# Editing a nanobody against a LAGLIDADG homing endonuclease

The target is a homing endonuclease LAGLIDADG domain-containing protein from Mycobacteriaceae.

Target sequence: MDRATEDFVRGLIHSDGCRVVANDRGIKSIRYHFTNHSDDILNLFTAALDHLGIPWTRSTKYVVSIYRKAATTRLDEFIGPKV

Starting nanobody, numbered sequentially rather than by an antibody scheme: QVQLVESGGGLVQAGGSLRLSCAASGRTSSILIMGWYRQAPGKQRELVAAITIDDRTTYGDFVKGRFTISRGNAKNTVYLQMNSLSVEDTAVYYCAAIGFRTWEIVVDDPSNFNYWGQGTQVTVSS

Predicted starting complex, target first:
């Protein structure tokens, strides 16, 4: 599997996405959201996630969300919180 | 721009209930998170509840199951149902929202919220 797909996803998330950290009754949770007005860009993003085997949900017309623990852990491996 | 307008505050006896509403207007398609903060005199703002665009909810520790955040059908309105109120719940309650911003958002950090309502007073009498 190629690093170019990971680099593409990282670039999109850094430009139009975010990593959300919440503490729900002592339990930390992590979610990623990617927001774009272009269906073409959203589809490129989800196709890249599909290539990497990362499940996602279309939360609204403009937002793709990633919330399953395994999926967010996988994203953390290459997107990286701030470094 | 996003504007947030709260309603539903007021005076209630201990043990009672209130329902707060927050209506968002303007560029609401950019909102990722809506929620409620409260601030009592002399204290810092603290998270009461938040709801993400994908309907995940988060509550402050003090809530202990007494409050419920929900979203209206149009997704531009959030509600806070507050039950079993006590005098410690007396505060100004603020609707708050996060639009698209930066790489990382921490939901219980009020500096991450870029839209705020004017606040609505909730007063719980003993």
């Amino acid at each position: 599997m190629d690093r170019a797909t990971e680099d593409f996803v990282r670039g999109l998330i850094h430009s139009d996405g975010c990593r959300v950290v919440a503490n729900d009754r002592g339990i930390k949770s992590i979610r990623y959201h990617f927001t774009n007005h272009s269906d073409d860009i959203l589809n490129l993003f989800t196709a890249a996630l599909d290539h990497l085997g990362i499940p996602w949900t279309r939360s609204t017309k403009y937002v793709v969300s990633i919330y399953r623990k395994a999926a967010t852990t996988r994203l953390d491996e290459f997107i990286g919180p701030k470094v | 721009q996003v504007q947030l307008v709260e309603s539903g505050g007021g005076l209630v006896q201990a043990g009672g209930s209130l329902r707060l509403s927050c209506a968002a207007s303007g560029r609401t398609s950019s909102i990722l998170i809506m929620g409620w903060y409260r601030q009592a005199p002399g204290k810092q703002r603290e998270l009461v509840a938040a709801i993400t665009i994908d309907d995940r909810t988060t509550y402050g520790d003090f809530v202990k199951g007494r409050f419920t955040i929900s979203r209206g059908n149009a997704k531009n309105t959030v509600y806070l149902q507050m039950n079993s109120l006590s005098v410690e719940d007396t505060a100004v309650y603020y609707c708050a929202a996060i639009g698209f911003r930066t790489w990382e958002i921490v939901v219980d950090d009020p500096s991450n919220f870029n839209y705020w309502g004017q606040g609505t007073q909730v007063t719980v009498s003993s």

Nothing here was measured: every structure and every effect on binding is a model's prediction.

## Round 1: S29K/Y59F

S29K/Y59F, in the binder's CDR1 and CDR2, ranks about the same as the starting design, which remains the incumbent. Binder S29 rests against target Y62, whereas the lysine finds no steady partner. Binder position 59 only grazes the target with either ring. Binder F100 picks up contacts with target C18 and T35, but the changes bring no net benefit.

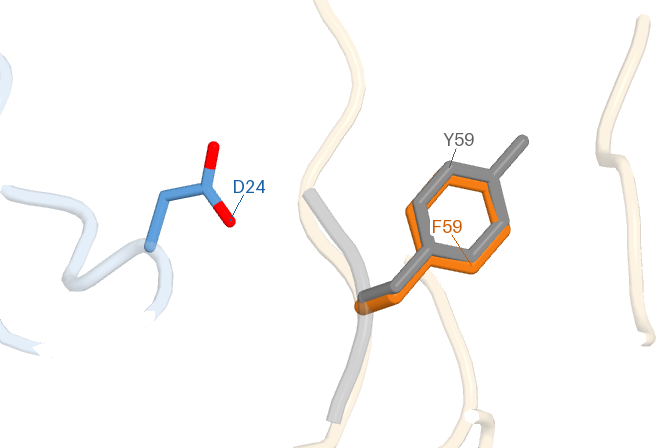
Y59F near target D24, with the old side chain in gray, the new one in orange and the target's residues in blue. Each close-up shows one of several predicted models, with close polar atoms joined by dashes; only those that persist from model to model count as bonds in the text.

## Round 2: D54T/I105F

D54T/I105F is predicted to weaken binding and is dropped. In the incumbent, CDR2 residue D54 forms a salt bridge with target R31. CDR3 residue I105 lies against target C18 and V20, its backbone hydrogen-bonded to R19 and V21. The model cannot place the variant with confidence, so its contacts are unknown. Lost charge, added bulk or both could be responsible.

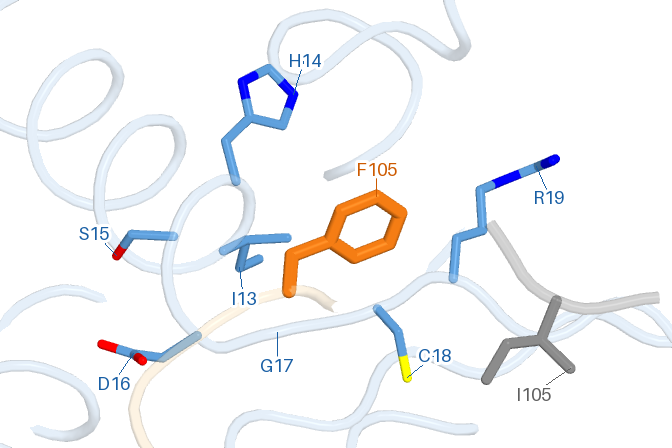
I105F beside target I13 through R19, with the variant laid onto the incumbent's pose.

## Round 3: F100V

F100V, in CDR3, leaves predicted affinity essentially unchanged and is not kept. The phenylalanine touches target D16 and G17, while the smaller valine makes no lasting contact. Elsewhere, binder Y59 gains a backbone hydrogen bond to target D24, and binder W103 loses touch with target H14. Either the ring contributes little here or the other shifts compensate.

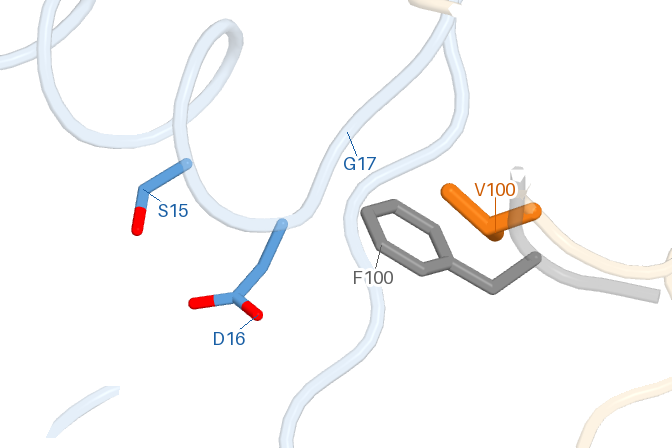
F100V next to target S15, D16 and G17.

## Round 4: F113Y

F113Y ranks far better and becomes the incumbent. The edit adds a hydroxyl near the end of CDR3, where neither ring is in steady contact with the target. Binder Y59 gains a backbone hydrogen bond to target D24, but that bond also appears in round 3 without a benefit. The contacts do not explain this large gain.

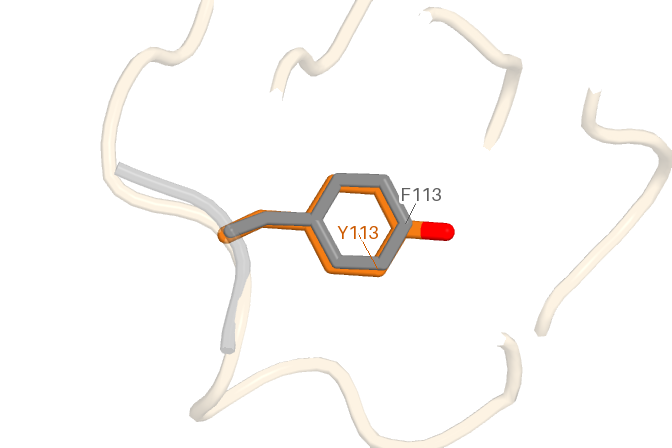
F113Y, with no target residue close enough to be drawn.

## Round 5: D54Q

With D54Q, predicted affinity decreases, so the aspartate stays. In this incumbent, binder D54 sits against target H33 and S65. The longer, neutral glutamine instead hydrogen-bonds to target R31 and S59 and reaches Y67. Those new bonds may be a poor substitute for a negative charge near the target's arginine.

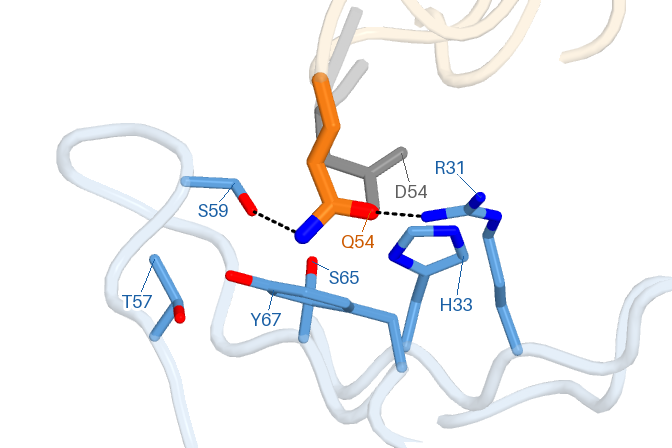
D54Q among target R31, H33, S59, S65 and Y67.

## Round 6: W103G

W103G, in CDR3, is predicted to strengthen binding greatly and joins F113Y in the incumbent. The tryptophan lies against target R19, Y32, I79, G80 and P81. Glycine gives up all of that packing but keeps the backbone hydrogen bond with R19.

Meanwhile, binder L32 meets target H33, binder F100 meets target T35, and binder Y59 pairs its backbone with that of target R25. Removing the bulky ring, or adding glycine's backbone freedom, may let the rest of the nanobody settle more comfortably. A side chain can touch a broad surface without being the best choice for its position.

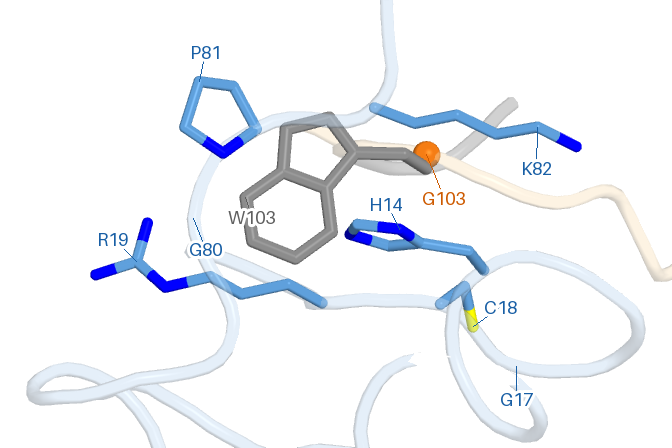
W103G beside target H14, G17, C18, R19 and G80 through K82.

## Round 7: D108Y

The calculation disfavors D108Y, and the incumbent stands. CDR3 residue D108 only brushes target V21, A22 and N23, whereas tyrosine packs against that stretch of strand. However, binder Y59 loses its packing on target R25. The ring may win its local contacts at the expense of the fit nearby.

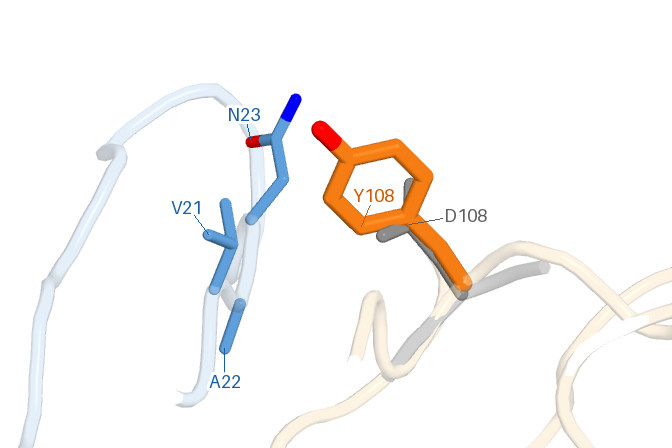
D108Y along target V21, A22 and N23.

## Round 8: T102F

T102F makes the nanobody less likely to bind, by the model, and is set aside. This CDR3 threonine rests on target D16; phenylalanine contacts target H14 and K82 instead. A small polar side chain plausibly suits these polar, partly charged surroundings better than a large hydrophobic ring.

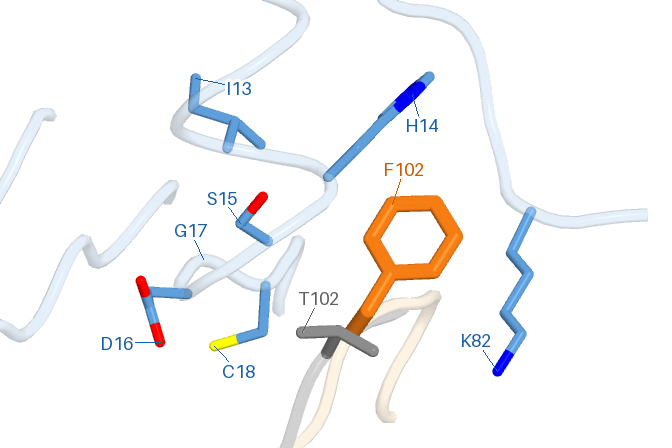
T102F near target H14, D16 and K82.

## Round 9: L32F

L32F, in CDR1, ranks about level with the incumbent, so leucine stays. Both side chains touch target H33, and the ring also extends to C18 and V20. Other contacts reshuffle: binder T52 gains a hydrogen bond to target R31, while binder I105 loses target V20 and binder I53 loses target T60. The gains and losses appear to cancel.

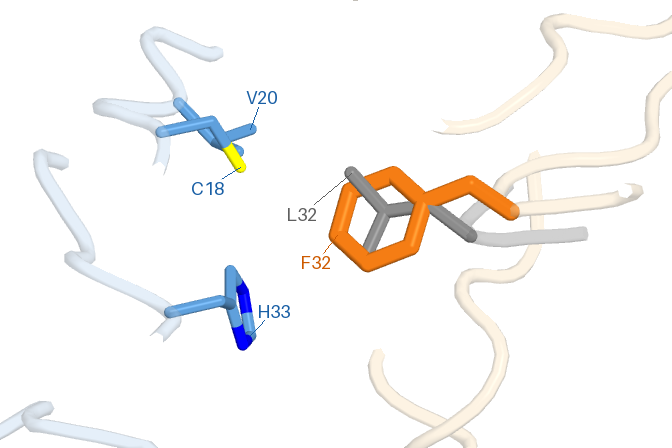
L32F facing target C18, V20 and H33.

## Round 10: D54Y

Predicted affinity decreases sharply with D54Y, which is rejected. Binder D54 has a salt bridge with target R31 in this incumbent and touches H33. Tyrosine keeps the H33 contact and reaches target S59, but it cannot supply the charge. Its binder neighbor I53 also comes away from target T60 and V63, suggesting that bulk adds to the cost of losing the ion pair.

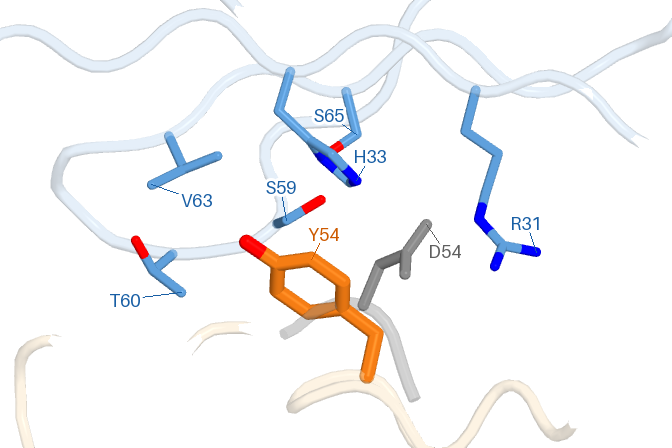
D54Y among target R31, H33, S59, T60, V63 and S65.

## Round 11: V107F

V107F ranks far worse and is not carried forward. The CDR3 valine touches target A22 and pairs its backbone with V21. Phenylalanine contacts target A22 and D24, its backbone bond moves to N23, and the binder's pose shifts. Binder T58 gains hydrogen bonds to target D24 and R25, but binder Y59 loses its backbone bond to D24. The ring seems too large for the original pairing along the target strand.

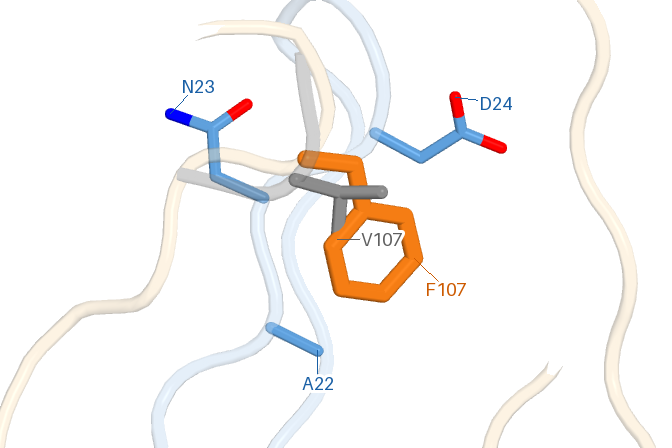
V107F beside target A22, N23 and D24, with the old binder laid onto the new pose.

## Round 12: T57I/F100L

T57I/F100L is predicted to weaken binding, leaving the incumbent in place. CDR2 position 57 hardly reaches target D24 with either side chain. In CDR3, F100 touches target T35 and V63, and leucine retains only T35. Binder L32 also loses target H33, and binder Y59 loses its backbone bond with target R25. The cost cannot be assigned to either edit alone.

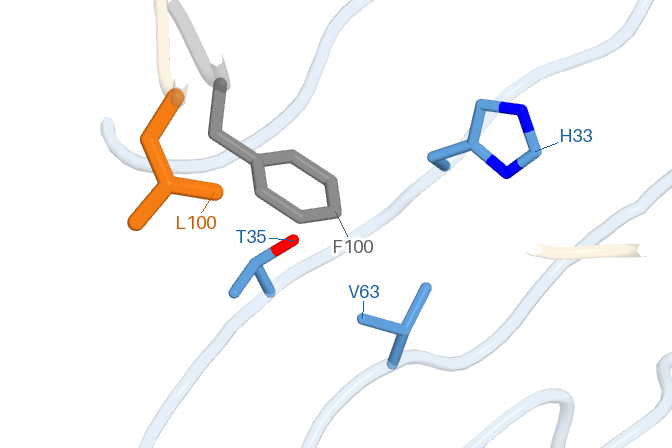
F100L near target H33, T35 and V63.

## Round 13: D54Y/D108L

D54Y/D108L is strongly disfavored by the calculation and is discarded. The tyrosine hydrogen-bonds to target R31 and lies against H33, S59 and Y67, but the salt bridge is gone. The leucine makes firmer contact with target N23, while binder Y59 loses its hold on target R25. D54Y alone already carries a large penalty, and D108L does not rescue it.

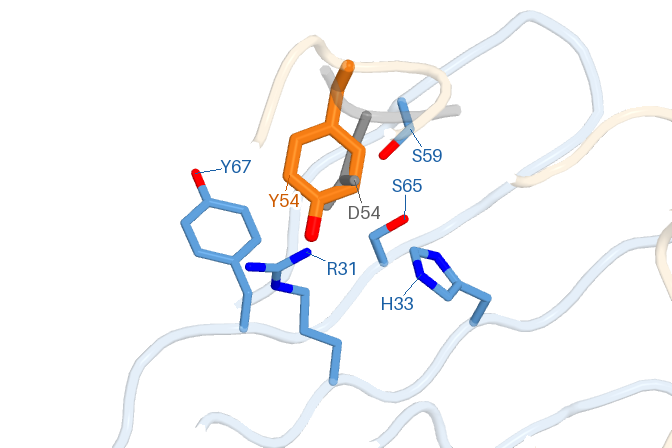
D54Y with target R31, H33, S59, S65 and Y67.

## Round 14: I53V/T57I

The CDR2 pair I53V/T57I ranks worse, and neither edit is kept. Shortening binder I53 trades target T60 for H33 while preserving V63; binder position 57 remains peripheral. As in round 12, binder L32 loses target H33 and binder Y59 loses its backbone bond with target R25. That casts suspicion on the shared T57I, though these pairs do not isolate it.

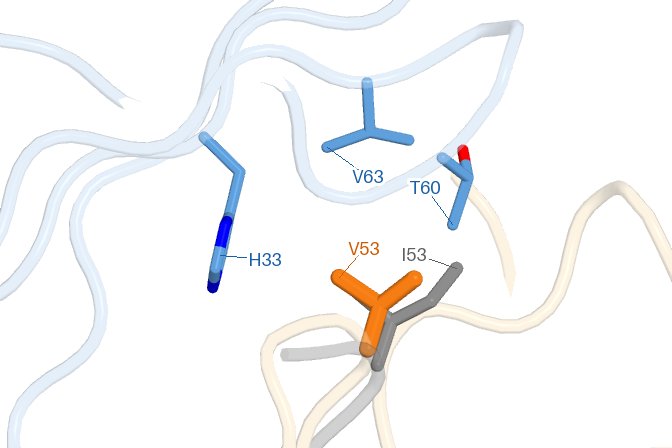
I53V against target H33, T60 and V63.

## Round 15: T102E/E104R

By the model, T102E/E104R is much less likely to bind, so CDR3 stays as it is. Binder position 102 exchanges its contact with target D16 for a salt bridge with K82. At binder position 104, a glutamate that pairs with target R19 and touches V21 becomes an arginine, putting positive charges close together. That reversal is the likelier culprit, although the edits are tested jointly.

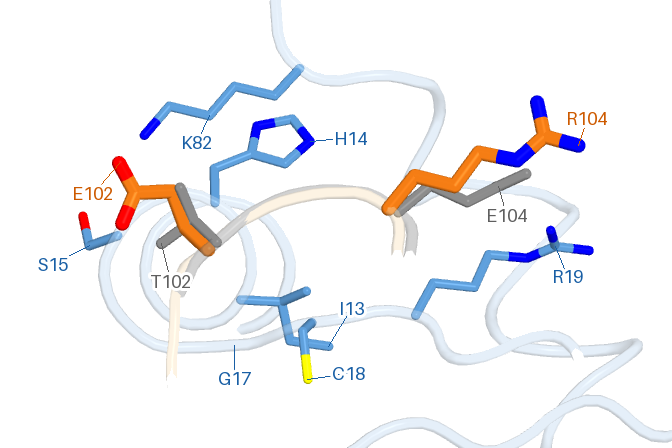
T102E/E104R near target H14, G17, R19 and K82.

## Round 16: E104Y/I105L

Predicted affinity decreases with E104Y/I105L, and the incumbent holds. Binder L105 preserves the isoleucine's packing on target C18 and V20 and its backbone bonds with R19 and V21. Binder Y104 lies against target R19, G80 and P81 but forms no salt bridge. Together with round 15, this suggests that the acid matters, though binder Y59 also loses its backbone bond with target R25.

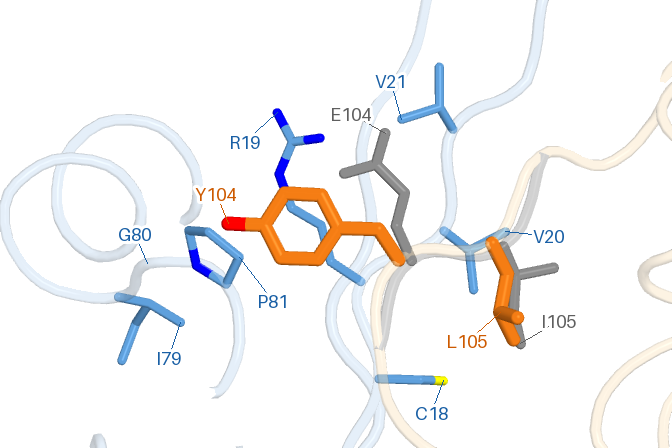
E104Y/I105L beside target C18 through V21 and I79 through P81.

## Round 17: T52D/D108N

T52D/D108N is predicted to strengthen binding and becomes the incumbent. In CDR2, T52 has no steady partner, whereas D52 hydrogen-bonds to target H33 and takes over the salt bridge with target R31 from binder D54. In CDR3, N108 turns a glancing contact into packing on target N23 and a hydrogen bond to its backbone; an amide can donate such a bond, unlike a carboxylate. Binder G103 also gains a backbone bond with target G17. Either edit, or both, could account for the improvement.

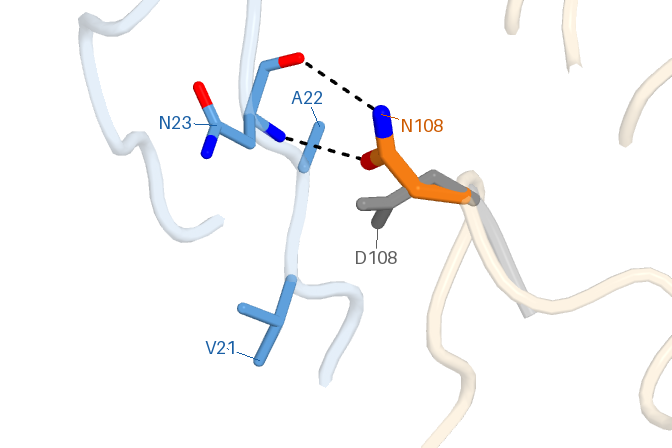
D108N alongside target V21, A22 and N23.

## What the predictions favor

The best design overall carries T52D/W103G/D108N/F113Y. It ranks far better than the start, and its interface is predicted with confidence.

Its sequence: QVQLVESGGGLVQAGGSLRLSCAASGRTSSILIMGWYRQAPGKQRELVAAIDIDDRTTYGDFVKGRFTISRGNAKNTVYLQMNSLSVEDTAVYYCAAIGFRTGEIVVNDPSNYNYWGQGTQVTVSS

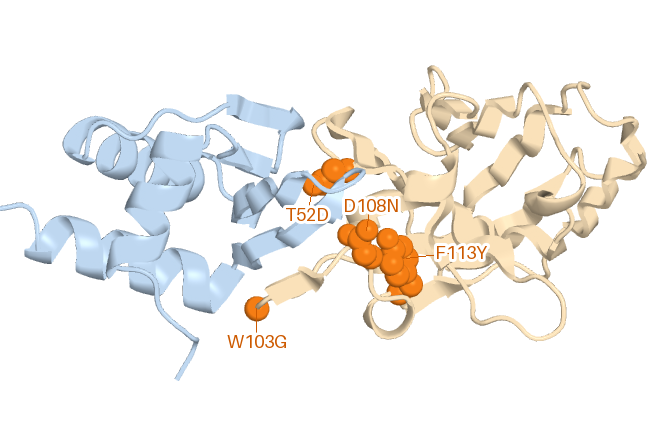
The whole final complex, with the target in pale blue, the binder in pale orange and side chains that differ from the start as orange spheres.

The predictions favor a CDR3 that runs along the target strand from G17 to N23, held by backbone hydrogen bonds from binder G103, I105 and V107. The preferred side chains are modest in size: threonine at 102, glycine at 103, compact hydrophobic residues at 105 and 107, and asparagine at 108 as tested together with D52.

They also favor acids opposite the target's arginines: binder E104 at target R19, and binder D52, with D54 retained, at target R31. Around these, binder L32 and I53 provide aliphatic packing on target H33 and V63, while binder T58 and Y59 engage target A22, D24 and R25. Tyrosine is strongly preferred over phenylalanine at binder 113, for reasons the contacts leave open.

The calculations argue against large rings at binder positions 54, 102, 107 and 108, against tryptophan at 103, and against a positive charge facing target R19. Extra packing is not favored when it comes at the price of a charge pair or the backbone alignment.